Single substitutions in a nanobody against And integrin-binding 1-like from Coleoidea

The target was the protein And integrin-binding 1-like, from Coleoidea, and the binder was a nanobody; both are numbered sequentially along the chains shown.
Target sequence: MGQSSSCFTDRELEAYETATYLSRNEIHVAFKTFWNLDKANVSVDRNCALPMETIQSLPELKVNPFQDRICQVFSTNDNGALTFEDFLDMLSVFNDKSTLETKLEYAFRIYDFDDDKIISRSDIEQAILCLIKMNHPCDDDILSEEQIEFLIDKVMDEADMDIEDGIGYAEFCSLMRKKPEFLEYFSIRL
Starting nanobody sequence: EVQLVESGGGLVQPGGSLRLSCAASGRILVRSSTGWFRQAPGKGRELVASIRAVDDSTYYPDSVEGRFTISRDNAKRMVYLQMNSLRAEDTAVYYCAAFKVRGDYIRIDYWGQGTQVTVSS

This is the structural model for those sequences.
């Protein structure tokens, strides 16, 4: 397989290492993975944007209930398509060496489905729907509207979210410390 | 969480020079730009220089082109703004920012607290 230093200059690798939690070896693995998704286009422009569906063919993303939100949050073009730079940033945030603070920042963005910096009841509903879809991919209507509302109410009660205004980032961080299971899906390893 | 800390502001005579520094804590990410905005009294913030994290591509508006130079030191996680040939209209609070450019629109991820630059006799 083509070896690392021939694809990138030392200045480029230094920039990538400085900006991410990835080692030089991990950066080369990331590029090989990205190239294998679309050899023709990536060979012409290593930073071309690959469609969300192409990125999601990766097994590591396919099993993530929030794969659509992950692609959207990291997409420079705001359409779920990822450039190589976007792909590196995604892998960096979800790397084992990434800090809890970094993971919380991006988890908040991912759970904030409407990007208004407030996690509200509607965002909780969307998260529940993502989890249902992952467990029952061929049956999108497994739960009734009333059952979904009950689950939303249970999540809000357990999180001590009894206000209709939703929560901001600081309150979200406090919640995640109480309920770390909500961070379960924010780790990706190639 | 990423924090941006500016330094290097001060008082300078017209025609003089200043160098502003921006120290970043944490990872700003590959896809982002770092840059400088300024805000004169009673005005909005305007971008005066930016540099991309990965390839050092730069941008300057016409008002500062040729007088301001942005650069970065990856090892120190620093971004610098060299300001030459300063004019009274350059007087402002200068803010370091990390942001993404989306077409003709900018989305700010992080702001610094700002440093004052005053150009006067």
């Amino acid at each position: 397989m083509g070896q690392s230093s021939s694809c990138f200059t030392d200045r480029e690798l230094e920039a990538y290492e400085t900006a991410t939690y990835l080692s030089r070896n991990e950066i080369h693995v990331a590029f090989k993975t990205f190239w294998n998704l679309d050899k023709a286009n990536v060979s012409v422009d290593r930073n071309c944007a690959l469609p969300m569906e192409t990125i999601q063919s990766l097994p590591e993303l396919k099993v993530n209930p929030f794969q659509d939100r992950i692609c959207q949050v990291f997409s420079t073009n705001d359409n779920g398509a990822l450039t190589f730079e976007d792909f590196l940033d995604m892998l960096s945030v979800f790397n084992d060496k990434s800090t809890l603070e970094t993971k919380l920042e991006y988890a908040f963005r991912i759970y904030d489905f409407d990007d208004d910096k407030i996690i509200s009841r509607s965002d909780i509903e969307q998260a529940i729907l993502c989890l249902i879809k992952m467990n029952h991919p061929c049956d999108d209507d497994i739960l009734s509207e009333e059952q979904i509302e009950f689950l939303i109410d249970k999540v809000m009660d357990e999180a001590d979210m009894d206000i209709e205004d939703g929560i901001g980032y600081a309150e979200f961080c406090s919640l995640m410390r109480k309920k770390p299971e909500f961070l379960e899906y924010f780790s990706i390893r190639l | 969480e990423v924090q941006l800390v500016e330094s290097g502001g001060g008082l300078v005579q017209p025609g003089g020079s200043l160098r502003l520094s921006c120290a970043a804590s944490g990872r700003i990410l590959v896809r982002s730009s770092t840059g400088w905005f300024r805000q004169a009294p009673g005005k909005g913030r305007e971008l005066v220089a930016s540099i991309r994290a990965v390839d050092d591509s730069t941008y300057y508006p016409d008002s500062v082109e040729g007088r301001f130079t942005i650069s970065r030191d990856n090892a120190k996680r620093m971004v610098y703004l060299q300001m030459n040939s300063l004019r009274a209209e350059d007087t402002a609070v200068y803010y370091c920012a990390a942001f993404k450019v989306r077409g003709d629109y900018i989305r700010i991820d992080y702001w610094g607290q700002g440093t004052q630059v005053t150009v006067s006799s």
The structures and the binding outcomes given here were all computed, and no laboratory affinity measurement supports them.

Step 1 tested the substitution K100R, in CDR3 of the nanobody. Computed binding went up, and Arg100 was carried forward. In the starting sequence, Lys100 made no favorable contact and lay near target Arg109, a residue of like charge. Arg100 instead formed a salt bridge with target Asp78 and a side-chain hydrogen bond to the backbone of target Ser75. The gain probably reflected this new acidic partner, although contacts elsewhere shifted as well: binder Arg31 lost its salt bridge with target Asp89.

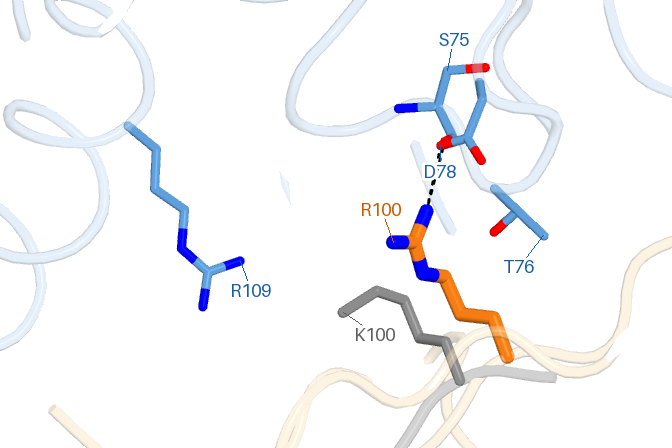
Close-up of K100R, with the old side chain in gray, the new one in orange and target residues Ser75, Thr76, Asp78 and Arg109 in blue. Each close-up shows one of several predicted models, with close polar atoms joined by dashes; the description keeps to bonds found in a majority of the models.

Step 2 tested R27Y, in CDR1. The substitution was predicted to improve binding, and Tyr27 joined the parent sequence. Arg27 had rested against target Ala19, Thr20 and Tyr21, with a side-chain hydrogen bond to the backbone of Thr18. Tyr27 kept the contact with target Tyr21 and reached Ser92, Val93 and Thr102, while hydrogen bonding to Asp89 and Ser92. An aromatic side chain with one polar group plausibly suited this mixed surface better than a charged one, since it could pack against Tyr21 and Val93 and still bond to polar neighbors.

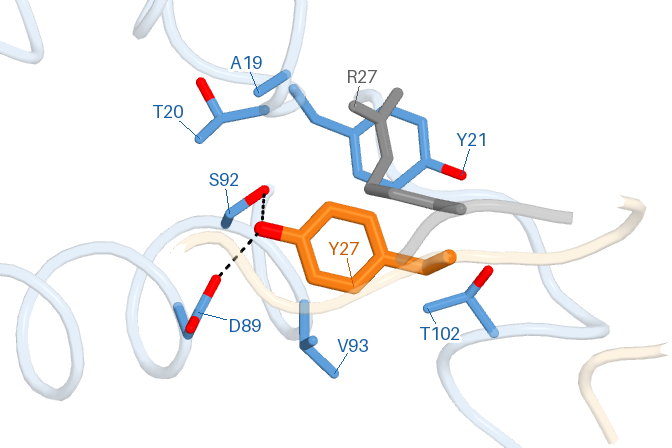
Close-up of R27Y, with target residues Ala19, Thr20, Tyr21, Asp89, Ser92, Val93 and Thr102.

Step 3 tested D56S, in CDR2. Predicted affinity was essentially unchanged, and the parent sequence kept Asp56. The aspartate had formed a salt bridge with target Arg11, whereas Ser56 made no lasting contact with the target. Losing a salt bridge at no visible cost suggests that this one contributed little to the computed binding.

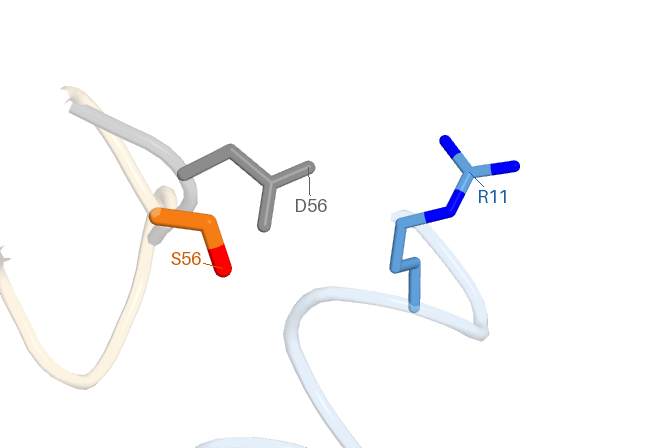
Close-up of D56S, with target residue Arg11.

Step 4 tested R31T, in CDR1. The threonine variant was superior by the score, and Thr31 was carried forward. Arg31 had been well connected: its side chain formed a salt bridge with target Asp86, hydrogen bonded to the backbone of Phe74 and Ser75, and lay against Thr76. Thr31 gave up the salt bridge and those hydrogen bonds, but it touched target Thr76 and Glu85 and hydrogen bonded to Asp89 through its side chain. The hydrogen bond from the backbone of residue 31 to Asp89 was present in both. Binder Arg100 also gained a bond to the backbone of target Val73. A count of contacts at position 31 would not have foretold the gain; perhaps a small side chain simply fitted here better than a long, charged one.

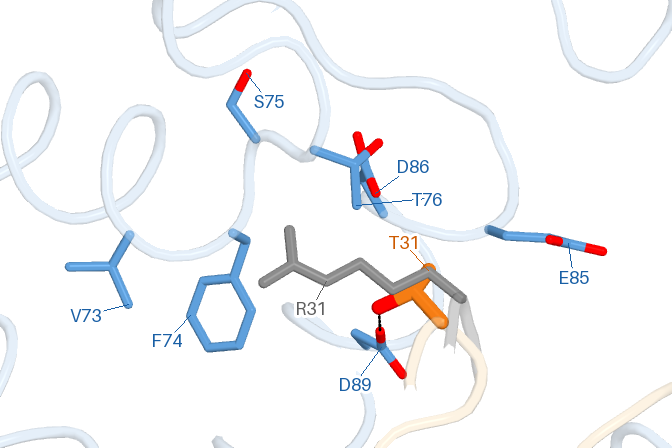
Close-up of R31T, with target residues Val73, Phe74, Ser75, Thr76, Glu85, Asp86 and Asp89.

Step 5 tested D109T, in CDR3. Computed binding went down, so Asp109 stayed in the parent sequence. Binder Asp109 had formed a salt bridge with target Arg109, which happens to share its number. Thr109 carries no charge and came only marginally near that arginine. Loss of the charge pair is the likeliest reason for the decline, though binder Glu1 also lost its packing against target Tyr169, and binder Arg102 lost a hydrogen bond to the backbone of Ser75.

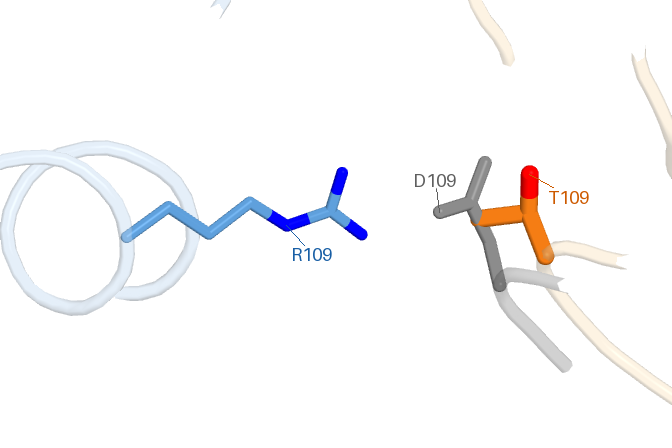
Close-up of D109T, with target residue Arg109.

Step 6 tested V30N, in CDR1. The predicted effect was strongly negative, and Val30 was retained. Val30 had packed against target Tyr16, Ala19 and the side of Glu85, and its backbone had hydrogen bonded to Asp89. Asn30 lost that hydrogen bond and kept only faint contact with Ala19 and Asp89. The polar amide was probably a poor replacement for a compact hydrophobic side chain beside Tyr16 and Ala19.

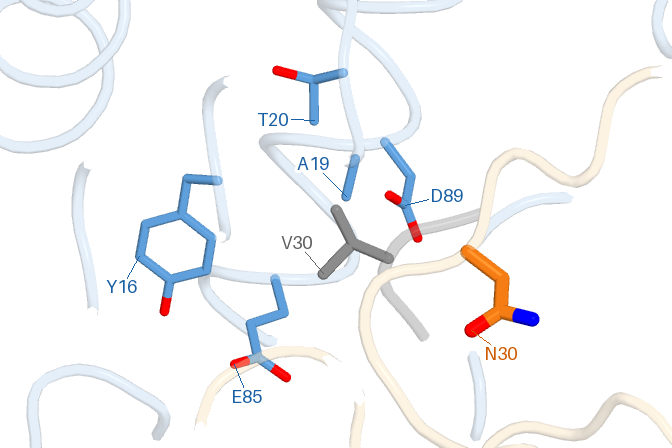
Close-up of V30N, with target residues Tyr16, Ala19, Thr20, Glu85 and Asp89.

Step 7 returned to position 109 with D109S. This variant was inferior by the score, and Asp109 again remained. Its salt bridge with target Arg109 disappeared, and Ser109 found no stable contact in exchange. Like threonine at the same position, serine is small, polar and uncharged, which fits the inference that the negative charge mattered here. Some contacts made by binder Glu1, Tyr27 and Arg100 were lost too, so the whole decline cannot be assigned to the salt bridge.

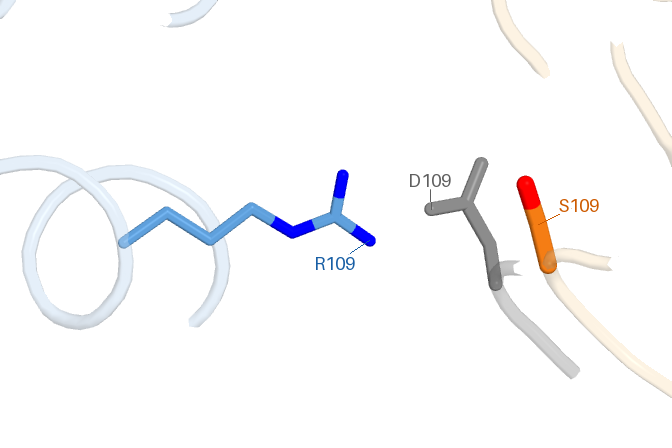
Close-up of D109S, with target residue Arg109.

Step 8 tested T31A, at the CDR1 position changed in step 4. Predicted affinity held level, and the parent sequence kept Thr31. Ala31 lost the side-chain hydrogen bond to target Asp89 and the contacts with Thr76 and Glu85, but its backbone still hydrogen bonded to Asp89. The threonine side chain therefore seemed to add little. Set beside step 4, this suggests that removing the arginine mattered more than the particular contacts threonine made.

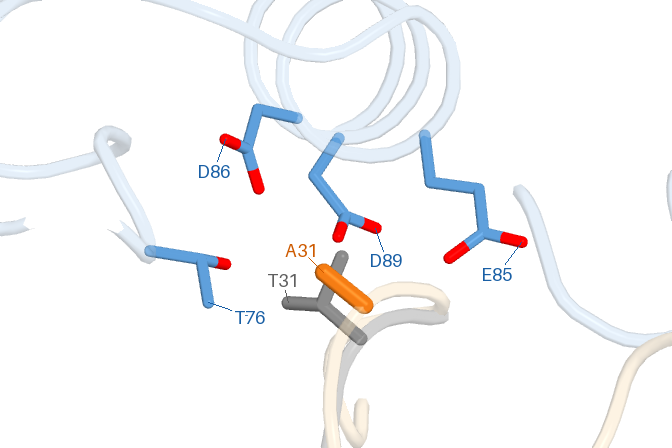
Close-up of T31A, with target residues Thr76, Glu85, Asp86 and Asp89.

Step 9 tested R102F, in CDR3. Predicted affinity fell sharply, and Arg102 was retained. Arg102 had formed a salt bridge with target Asp78 and hydrogen bonds to the backbone of Gln72, Val73 and Ser75. Phe102 could offer neither a charge nor side-chain hydrogen bonds. The nanobody was modelled in a different pose, with Phe102 against target Asp89, Val93 and Tyr106, so the two sets of contacts belong to different arrangements. Loss of the positive charge beside Asp78 is a reasonable explanation, but not an isolated one.

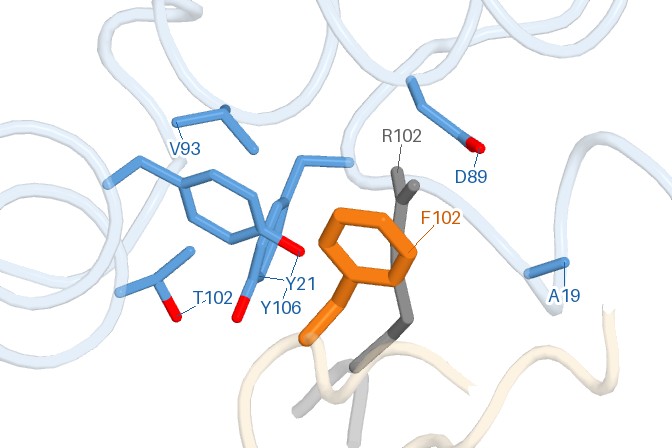
Close-up of R102F, with the old binder laid onto the new pose and target residues Ala19, Tyr21, Asp89, Val93, Thr102 and Tyr106.

Step 10 tested Y110V, in CDR3. The substitution was predicted to impair binding, and Tyr110 stayed. Tyr110 had hydrogen bonded to target Glu105 and Arg109 and packed against Glu105. Val110, smaller and unable to hydrogen bond through its side chain, made no durable contact. Loss of the tyrosine's polar contacts probably contributed, alongside a lost salt bridge between binder Arg107 and target Asp115.

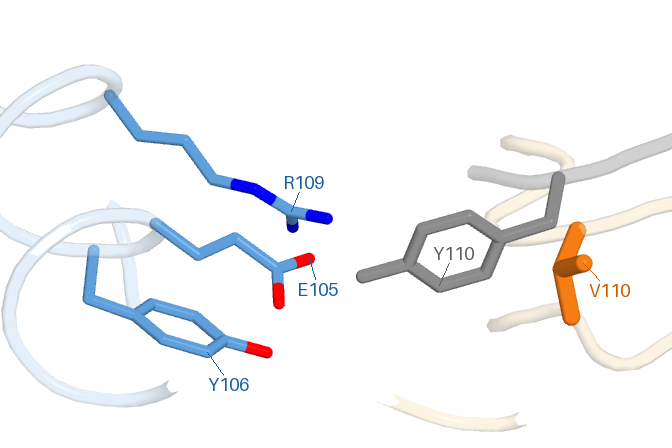
Close-up of Y110V, with target residues Glu105, Tyr106 and Arg109.

Step 11 tested I28F, in CDR1. Computed binding declined, and Ile28 was kept. Both the isoleucine and the phenylalanine made only marginal contact with target Ala19, so the direct contacts do not explain the result. Binder Glu1 lost its packing against target Tyr169, and binder Tyr27 lost its contact with Thr102; whether the larger side chain caused these changes is unclear.

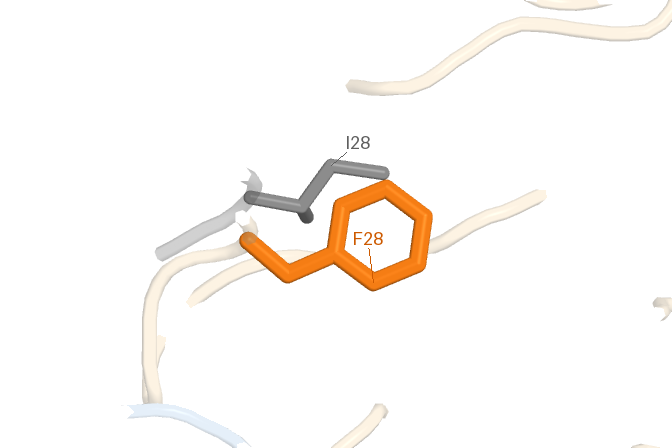
Close-up of I28F, with no target residue near enough to be drawn.

Step 12 tested V30R, a second substitution at this CDR1 position. Binding was predicted to be much poorer, and the parent sequence kept Val30. The modelling did not settle on a reliable placement for the arginine variant, so no new contacts can be read from it. A long, charged side chain probably could not take the place of valine beside target Tyr16 and Ala19. Asparagine had also failed to preserve the predicted binding here.

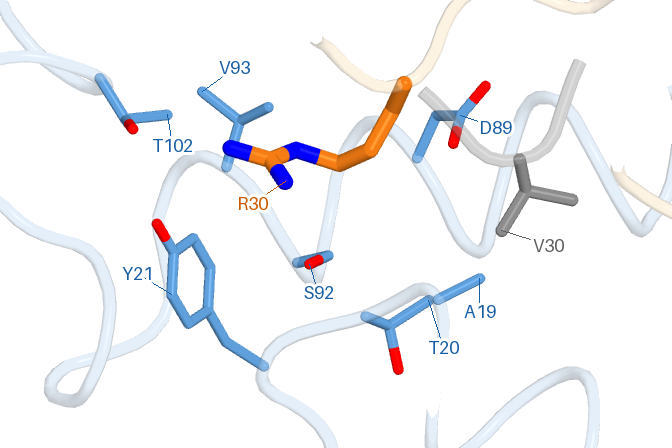
Close-up of V30R, with the variant laid onto the earlier design's pose and target residues Ala19, Thr20, Tyr21, Asp89, Ser92, Val93 and Thr102.

Step 13 tested R102K, in CDR3. The predicted effect was positive, and Lys102 entered the parent sequence. Lysine reproduced all the listed contacts of Arg102: the salt bridge with target Asp78, the packing against it, and the hydrogen bonds to the backbone of Gln72, Val73 and Ser75. The only listed change was a loss, that of packing between binder Glu1 and target Tyr169. The contacts show why lysine was tolerated, but not why it scored better.

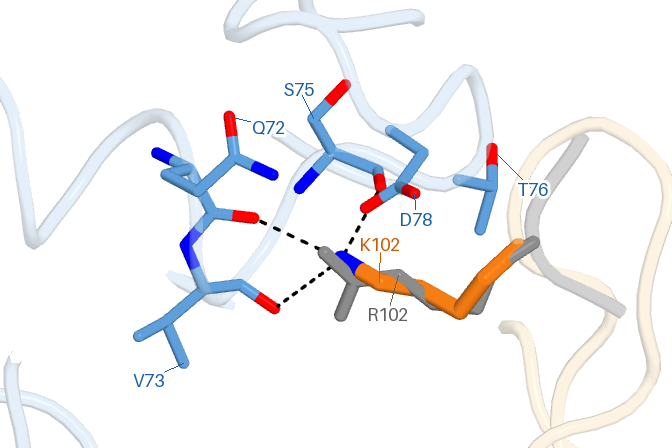
Close-up of R102K, with target residues Gln72, Val73, Ser75, Thr76 and Asp78.

Step 14 tested L29S, in CDR1. Computed binding dropped steeply, and Leu29 was retained. Leu29 had packed against target Asp89 and Tyr106; Ser29 replaced this with a hydrogen bond to Asp89. Binder Tyr27 gained contacts, but neighboring Val30 lost its packing against target Tyr16 and Glu85 and its backbone hydrogen bond to Asp89. The small polar side chain probably could not supply the hydrophobic contact that leucine made.

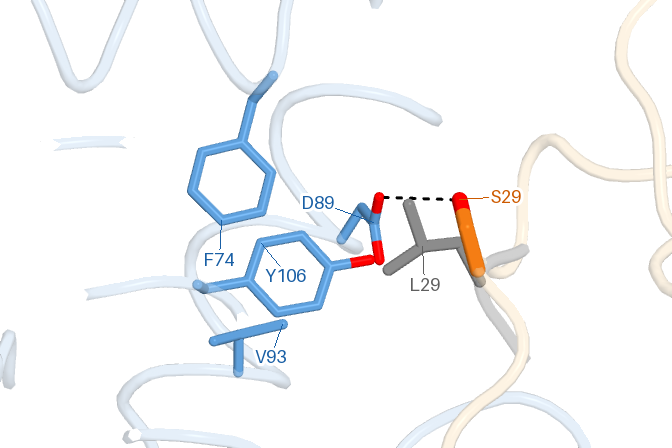
Close-up of L29S, with target residues Phe74, Asp89, Val93 and Tyr106.

Step 15 tested R107Q, in CDR3. The score showed no meaningful difference, and Arg107 stayed in the parent sequence. Arg107 had lain near target Arg109 and Lys117, both of like charge. Gln107 removed that crowding of positive charge but had only slight contact with Arg109. The relief from repulsion may have been too small to matter.

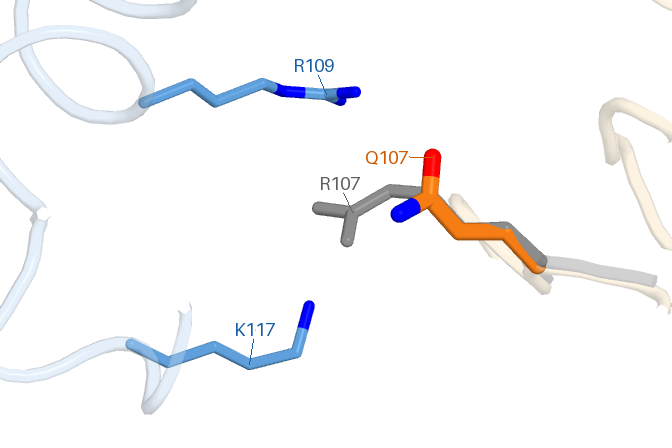
Close-up of R107Q, with target residues Arg109 and Lys117.

Step 16 tested L29F, again in CDR1. Predicted affinity fell, and the parent sequence kept Leu29. Phe29 touched more of the target than leucine had, adding Tyr21 and Val93 to Asp89 and Tyr106. Even so, binder Tyr27 lost its contact with target Thr102, and binder Arg100 lost its hydrogen bond to the backbone of Val73. The added bulk may have disturbed these neighbors, but the contacts do not settle the matter.

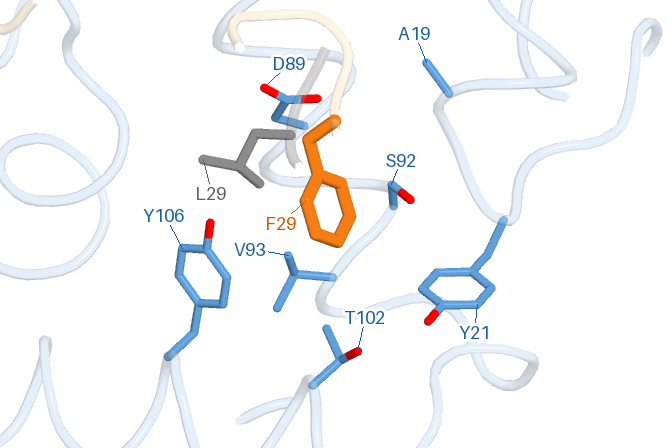
Close-up of L29F, with target residues Ala19, Tyr21, Asp89, Ser92, Val93, Thr102 and Tyr106.

The best design overall was the parent sequence left by step 13, which combined K100R, R27Y, R31T and R102K. Its computed binding was far superior to that of the starting sequence.
Final nanobody sequence: EVQLVESGGGLVQPGGSLRLSCAASGYILVTSSTGWFRQAPGKGRELVASIRAVDDSTYYPDSVEGRFTISRDNAKRMVYLQMNSLRAEDTAVYYCAAFRVKGDYIRIDYWGQGTQVTVSS

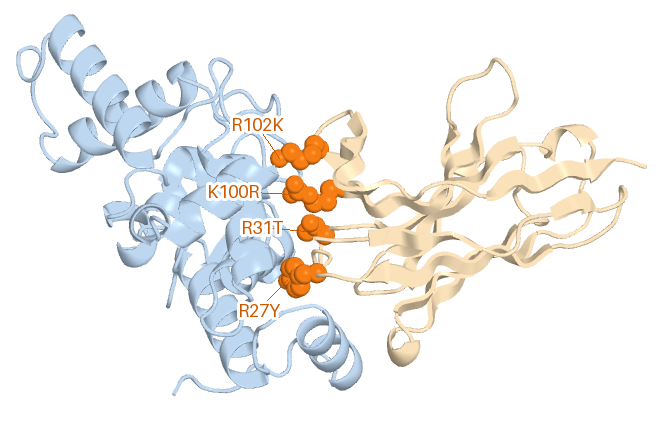
The whole final complex, with the target in pale blue, the binder in pale orange and the side chains that differ from the start shown as orange spheres.

Taken together, the predictions favor a CDR1 that presents hydrophobic side chains at positions 29 and 30. Leucine was best of the three residues tried at 29, where serine was much worse and phenylalanine less so. Valine at 30 packed against target Tyr16 and Ala19, and neither asparagine nor arginine could replace it. Tyrosine was preferred to arginine at 27, and a small side chain to arginine at 31, where threonine and alanine were equivalent. In CDR3, position 102 calls for a positive charge facing target Asp78, with lysine ahead of arginine for reasons the contacts leave open. Position 109 favors aspartate opposite target Arg109, and position 110 favors tyrosine over valine near Glu105 and Arg109. Arginine was preferred to lysine at 100, although its contacts shifted as other residues changed, so the reason is less secure. The predictions advise against polar or charged replacements at 30, serine at 29, an aromatic residue at 102 and loss of the negative charge at 109. Positions 56 and 107 tolerated the one substitution tried at each and appear to offer more freedom.